Q: How does a small helical binder grip a site made mostly of loops, where exposed backbone, aromatic rings and charged side chains sit close together? The target is an aphid (Aphidomorpha) phosphoribulokinase/uridine kinase domain-containing protein, possibly just one domain of it.

Target sequence: MAKQLVIVIAGVTCGGKTTIANRLTNTFNDISILHQDDFYYTKYEDHLESIPELNYHAWDKISAYDMNKMMTAIDSQTSNILVLEGILLLDDIRILNLADLMFFTVLDKQICWDRRVARTYLPPEPPGYFEKYAWPEYERHLEMIKKKKTDVIFLNGSDSIDFNTSVVVNHIKQLVLNLK

Starting binder: GLSPEEIDFNYRHVKPHFYVLKHGSPESRQHLLDALRTFLEILKSHGDAYPKLVAKIEAMIAEVEAQ

A model of the two together, with the target as the first chain:
Amino acid sequence: MAKQLVIVIAGVTCGGKTTIANRLTNTFNDISILHQDDFYYTKYEDHLESIPELNYHAWDKISAYDMNKMMTAIDSQTSNILVLEGILLLDDIRILNLADLMFFTVLDKQICWDRRVARTYLPPEPPGYFEKYAWPEYERHLEMIKKKKTDVIFLNGSDSIDFNTSVVVNHIKQLVLNLK
Amino acid sequence: GLSPEEIDFNYRHVKPHFYVLKHGSPESRQHLLDALRTFLEILKSHGDAYPKLVAKIEAMIAEVEAQ
């Protein structure tokens, strides 16, 4: 069966999504990865909400992403396995309808904060942005997923990258076996 | 230095800021230049490992400075 399999890895910032997605290329041939973070709007005044009190922007809202451009990139992929990774992928109904497997990484707030503080950000994030904008948006996304779907497989972002990668690999292998 | 994954993350982070902040106030443009120059220093600290990315960051700096 020559159907493209679409795998979604969504969830918390600093939860290991990008690393897990990239490691799938070690196990599967004919695999492509699209990163939601490659699809931010590139025009100054399009859709990106300003946060004047922080001299910053709402980078952690779905409206910051050019999802039509991402959908075009998705439609152009011909690999047998297509991986989509990003913090807000499951906010787009087209992604929800397309996905064959959906994973969602979670973290405790303090662990997420500790990782985020240890990470280099260029430009730096202003004080208060994580607490007032980034974390609440993740919580909204998580709550929406919990209410709507039993099909999403949650990954504990505190588990090792190797363990979480093995969970994703095993689910993909089972999906492939079930399609024969 | 930074791992390859951290370098990839920082390019993905700085790129959208470049497109937005290059049109901002003089203060915003200076914050952008500081970030790009810091990233360039990090890249060069890895020797010749990232020649294409170095060229991209140098071009971004030049574009902002030309304004």

A: It has to supply hydrogen-bond partners for the polar groups while covering the nonpolar ones. Initially, the binder's first helix runs along target residues H35 to W59 and the target's R119 to P123 loop, while its second helix rests on that loop's L122 and P123. All structures and outcomes here are computed predictions, unconfirmed by experiment.

Q: What do H13R, Y19D and S28D do to the starting binder?

A: Together they are predicted to be beneficial, and this variant becomes the current lead. Like the histidine, R13 lies against target Y121 and L122 and hydrogen-bonds to the P123 backbone, but it adds a hydrogen bond to Y56 and a salt bridge with E125. Binder D28 gains a hydrogen bond to target Y44, while D19 largely withdraws from target T42. Arginine's reach plausibly helps, though the edits share the credit.

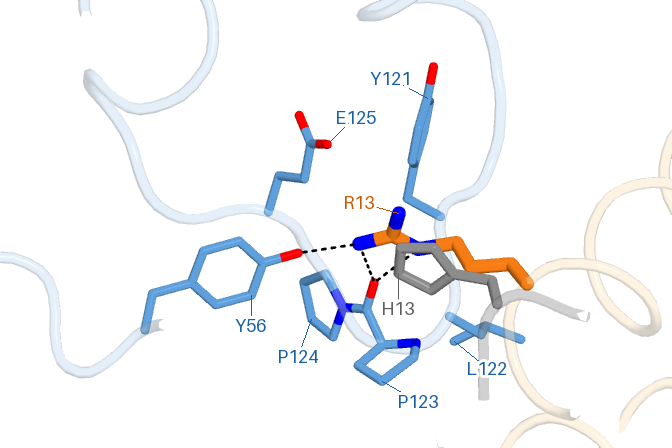
H13R near target Y56, Y121, L122, P123 and E125, with the old side chain gray, the new one orange and target residues blue. Each close-up shows one of several predicted models, with close polar atoms joined by dashes; the description keeps to bonds found in a majority of the models.

Q: What about E5H, R13K and F39L?

A: They are expected to hurt badly. No reliable binding pose emerges, so the new contacts are unknown. In the current lead, binder E5 hydrogen-bonds to target T19 and F39 rests on target L122. Lysine keeps the charge of R13 but has fewer hydrogen-bond donors, which is one possible cause.

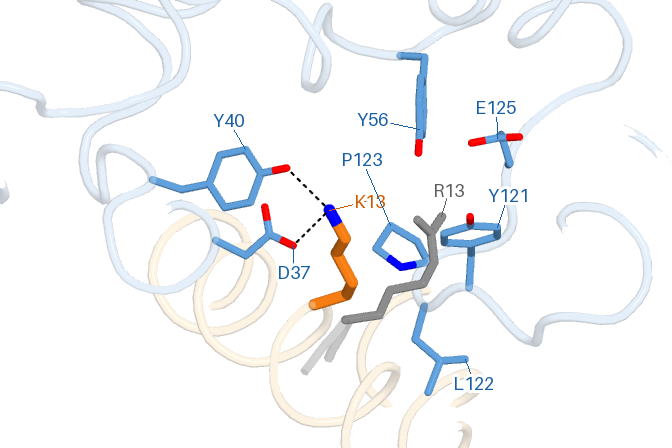
R13K beside target Y56, Y121, L122, P123 and E125.

Q: How do F9Y and E27A fare?

A: The pair is predicted to be deleterious. Y9 sits against target R119 and Y121 just as the phenylalanine does, and A27 gives up a faint contact with target N55. Elsewhere, binder R12 loses its packing with target H35, but R13 and H17 gain hydrogen bonds, so the contacts offer no clear explanation.

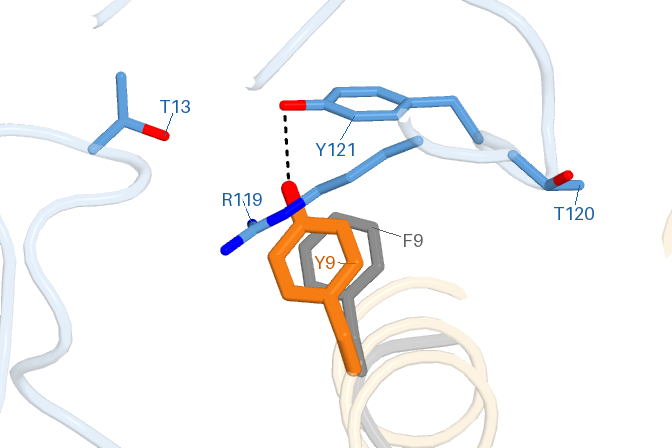
F9Y among target T13, R119, T120 and Y121.

Q: Suppose two glutamates in the first helix are shortened, with E5D and E6D?

A: That is expected to hurt. D6 forms a salt bridge with target R119, but D5 loses the hydrogen bond to target T19. Aspartate's shorter reach and weaker preference for helices may outweigh the new charge pair.

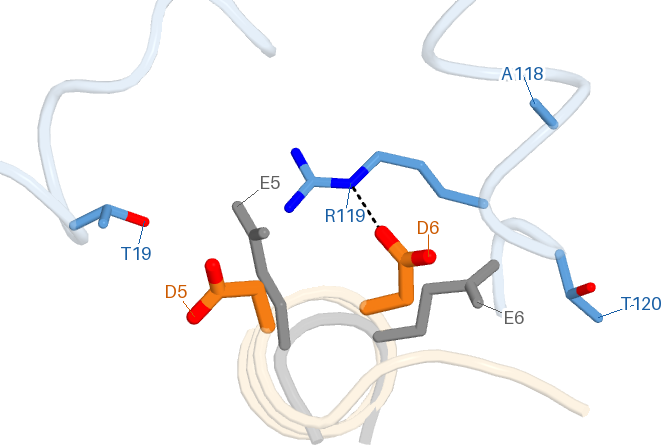
E5D and E6D near target T19, A118, R119 and T120.

Q: What happens with G24I and T38I?

A: The predicted effect is strongly deleterious, and the binder cannot be placed with certainty. In the current lead, its loop residue G24 skims target Y44 and its T38 rests on target L122. Isoleucine might strain a turn that suits glycine, or crowd L122.

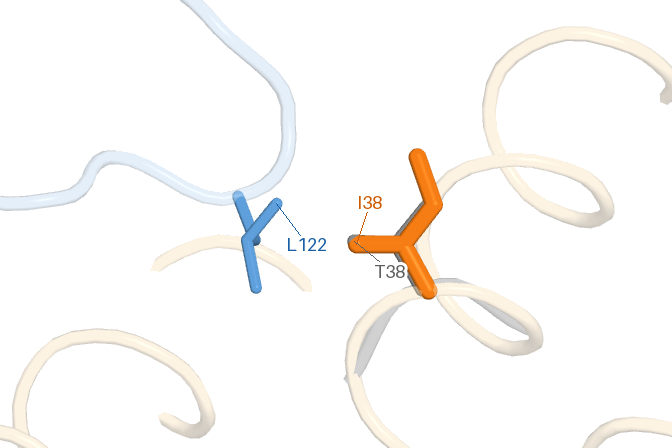
T38I next to target L122, with the variant laid onto the earlier design's pose.

Q: And R12H with R13P?

A: These are expected to hurt severely, leaving no trustworthy pose. They remove the arginine that hydrogen-bonds to target H35 and the one that links target Y56, P123 and E125. Proline also lacks a backbone NH and probably disrupts the first helix.

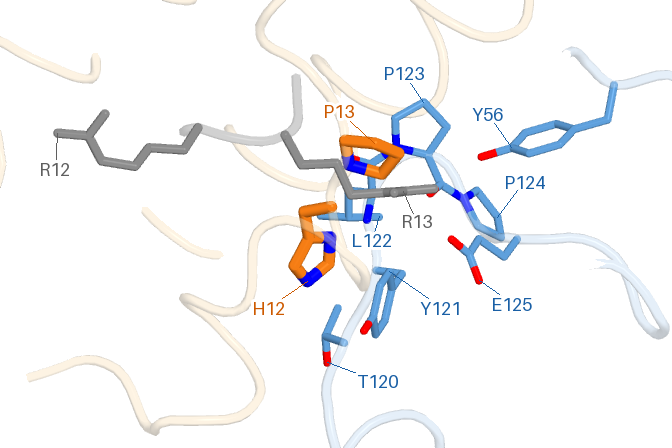
R12H and R13P with target Y56 and T120 to E125, the variant laid onto the earlier design's pose.

Q: What comes of L2F, R12S and L21N?

A: The combination is predicted to be deleterious. F2, near the binder's N-terminus, extends its contact from target T120 to L122. However, S12 cannot reach target T18 and H35 as arginine does, and N21 loses the leucine's contacts with target Y44 and W59. These losses may outweigh the added ring.

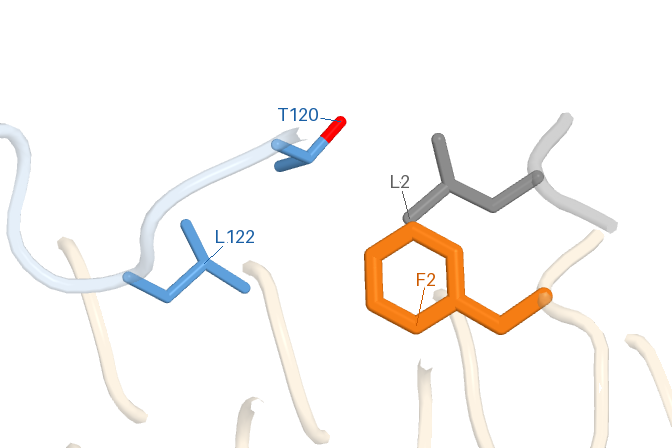
L2F beside target T120 and L122.

Q: Do V20M and I42L change anything?

A: They are expected to hurt a great deal, and no dependable complex is predicted. In the current lead, binder V20 nestles against target Y44 and W59, while I42 only grazes target L122. Both edits preserve hydrophobicity, so shape may be the issue, at the interface or within the binder.

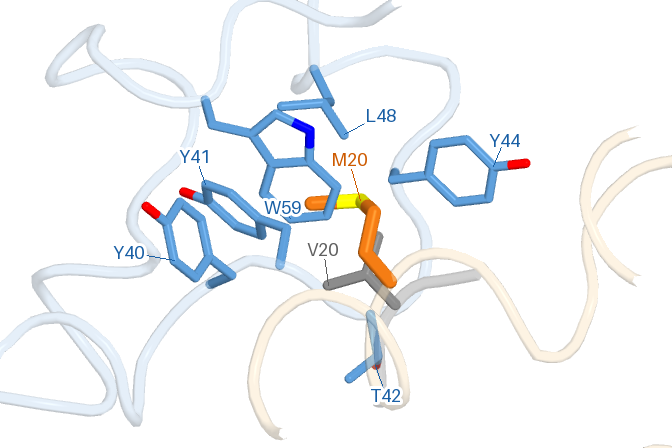
V20M near target Y40, Y44, L48 and W59, with the variant laid onto the earlier design's pose.

Q: How about L2M and H31V?

A: This pair is expected to help, and both edits enter the current lead. M2 keeps the contact with target T120. In the second helix, V31 trades the histidine's faint contact with target N55 for one with P123, a natural partner for a nonpolar side chain. Binder E6 also gains a hydrogen bond to the T120 backbone. R13 loses its salt bridge with target E125, which suggests that bridge is dispensable.

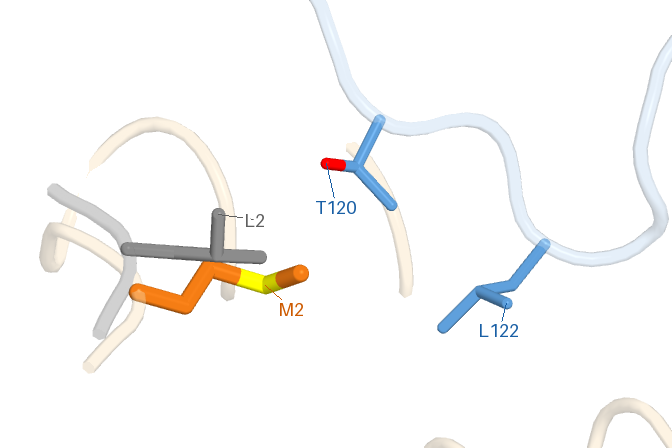
L2M alongside target T120 and L122.

Q: What is the effect of N10M and R13D?

A: It is predicted to be highly deleterious. M10 touches target T120 and L122 but loses the asparagine's hydrogen bonds to their backbone. D13 bonds to the L122 backbone, yet gives up the links to target Y56 and P123 and puts a negative charge near E125. The loop seems to need polar partners of matching reach and chemistry.

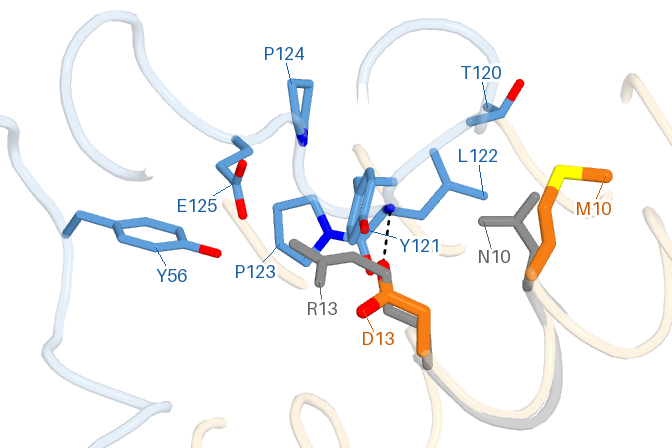
N10M and R13D with target Y56 and T120 to E125.

Q: What about V20T and I42N?

A: They are expected to hurt greatly, with no convincing pose. Threonine has roughly valine's shape but would bring a hydroxyl up to target Y44 and W59, while asparagine makes a hydrophobic position in the second helix polar. Both variants that change V20 also change I42, so the two positions cannot be judged separately.

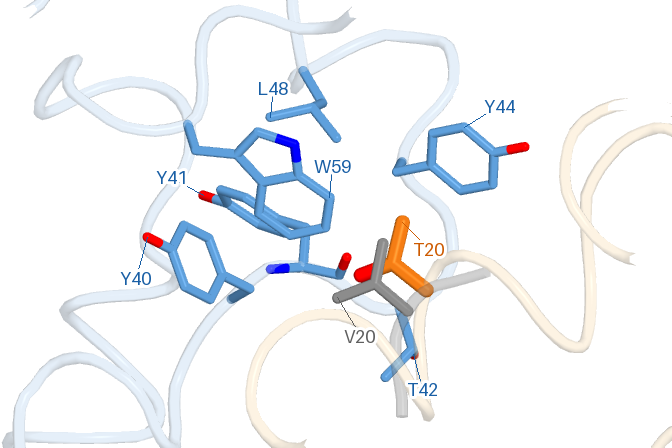
V20T near target Y40, Y44, L48 and W59, with the variant laid onto the earlier design's pose.

Q: How does the binder respond to F9D, N10F and D19T?

A: The trio is predicted to be strongly deleterious, and the binder's placement becomes uncertain. The first two edits remove the ring that lies against target R119 and Y121 and the amide that bonds to the loop's backbone. They seem likelier causes than replacing D19, which scarcely reaches target T42.

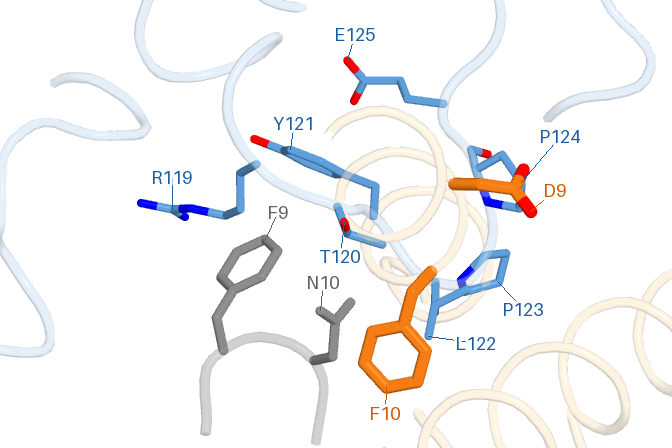
F9D and N10F with target R119 to E125, the variant laid onto the earlier design's pose.

Q: And D28S with F39L?

A: These are predicted to be beneficial and are carried into the current lead. Restoring serine gives up the aspartate's hydrogen bonds to target Y44 and H57, while L39 keeps the contact with target L122. Along the first helix, R12 forms a salt bridge with target D38, and P16 and H17 gain contacts with target W59, though V14 and L21 lose some packing. The helix may settle more favorably. F39L also appears in the earlier variant with E5H and R13K, so those edits now look more suspect.

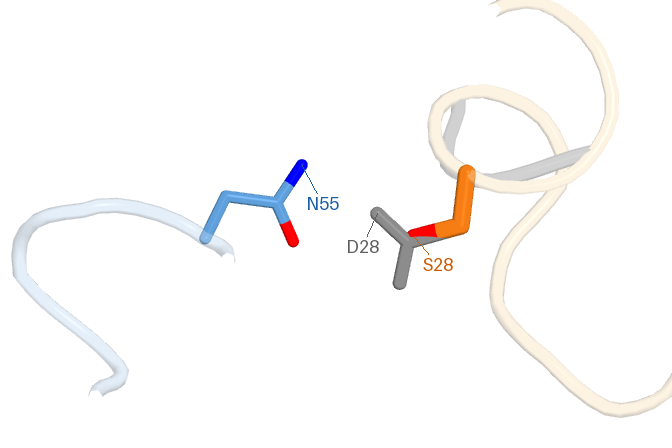
D28S near target N55, with the old binder laid onto the new pose.

Q: What do the larger rings of R13W and L39Y do?

A: They are expected to hurt substantially. W13 reaches target W59 and retains the hydrogen bond to the P123 backbone, but loses the one to Y56. Y39 still meets target L122. Binder E6 and N10 lose contacts with the same loop, suggesting that the extra bulk shifts the helix.

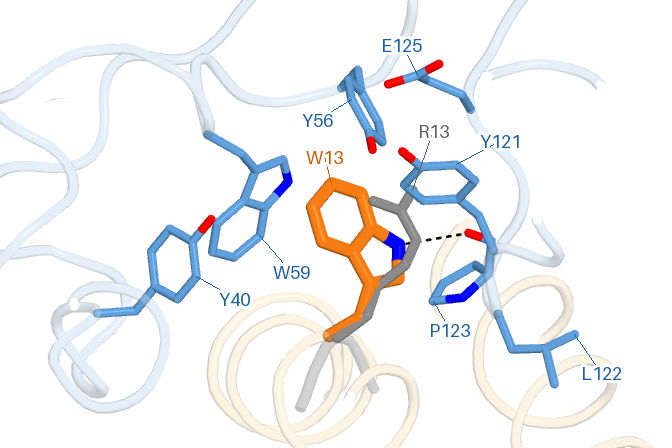
R13W among target Y56, W59, Y121, L122 and P123.

Q: What follows from E6Y and P16A?

A: A large deleterious effect is predicted. Y6 stays against target R119 but loses the glutamate's hydrogen bonds to the side chain and backbone of T120, and binder F9 slips off R119. A16 still touches target Y40 and W59. The missing hydrogen bonds are the visible cost, although proline's shape could matter too.

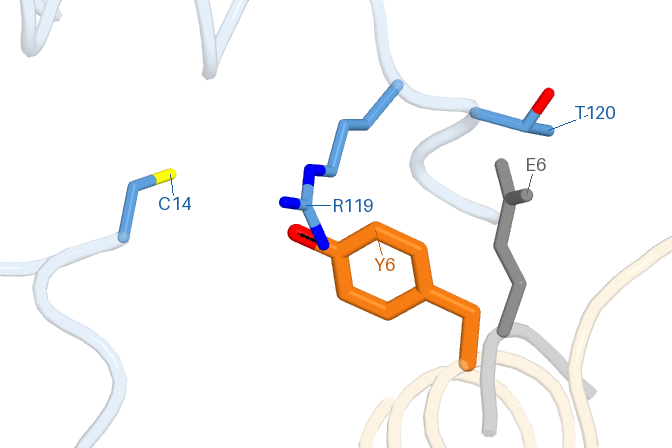
E6Y near target C14, R119 and T120.

Q: What about the smaller side chains of S28A and T38S?

A: They are expected to hurt. A28 drops a marginal contact with target N55, and binder V20 loses touch with target H57. S38 still meets target L122, perhaps less snugly without threonine's methyl group, but the contacts explain little here.

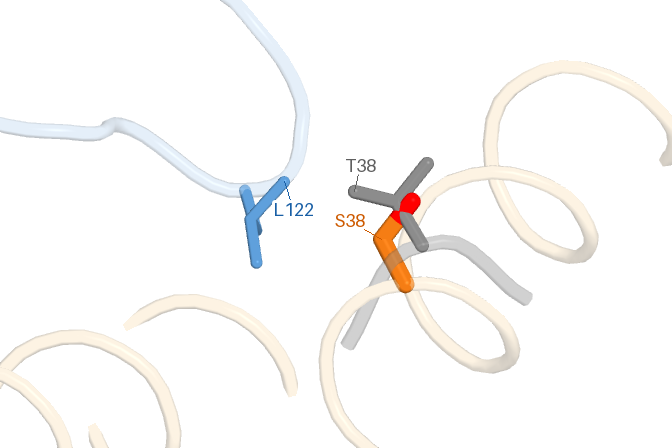
T38S beside target L122.

Q: How do F9Y and R13Q fare together?

A: The pair is predicted to be markedly deleterious. Y9 adds a hydrogen bond to target R119, but Q13 only brushes L122, losing the arginine's contacts with Y56, Y121 and P123. Binder E6 also loses its bond to the target's T120 backbone. Glutamine is probably a poor stand-in for arginine, though F9Y appears in another unfavorable variant and may contribute.

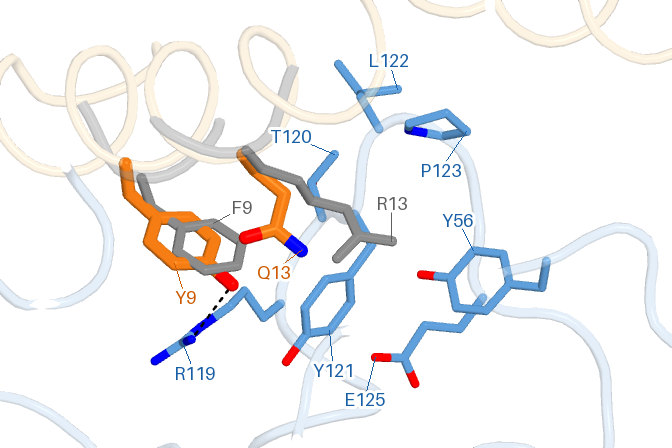
F9Y and R13Q with target Y56, R119, Y121, L122 and P123.

Q: Which design comes out best overall?

A: The current lead, which differs from the start by L2M, H13R, Y19D, H31V and F39L. It is predicted to be far better than the start, with a confidently modelled interface.

Final binder: GMSPEEIDFNYRRVKPHFDVLKHGSPESRQVLLDALRTLLEILKSHGDAYPKLVAKIEAMIAEVEAQ

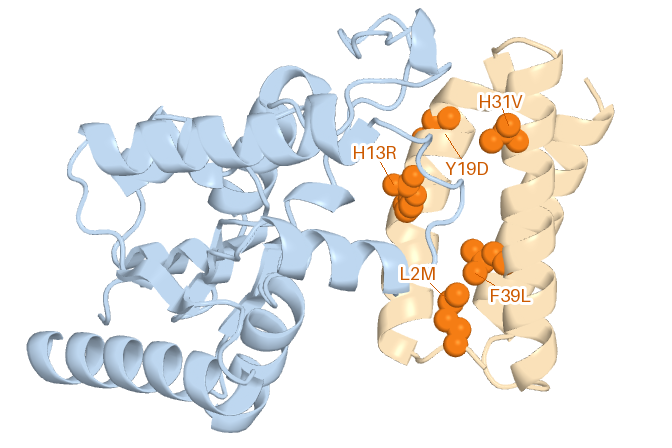
The whole final complex, with the target pale blue, the binder pale orange and side chains that differ from the start as orange spheres.

Q: What does this target want from a binder?

A: The predictions favor a close hold on the target's R119 to P123 loop, with the caveat that every edit is judged in combination. Binder E6 and N10 supply hydrogen bonds to its backbone, and F9 lays a ring against R119 and Y121. Position 13 favors arginine, long enough to lie along the loop and bond to both the P123 backbone and Y56. From the second helix, binder A35, T38 and L39 cover target L122 with small to medium side chains.

On the rest of the site, binder R12 pairs with target D38, P16 sits against Y40 and W59, H17 hydrogen-bonds to W59, and the compact, nonpolar V20 meets L48, H57 and W59.

The predictions argue against replacing R13, putting hydrophobic or aromatic groups at binder positions 6 and 10, changing V20 and I42 together, or introducing residues likely to strain the helices or their turn. An extra salt bridge or hydrogen bond is no guarantee of a predicted gain, especially when an existing link to the target's loop is lost.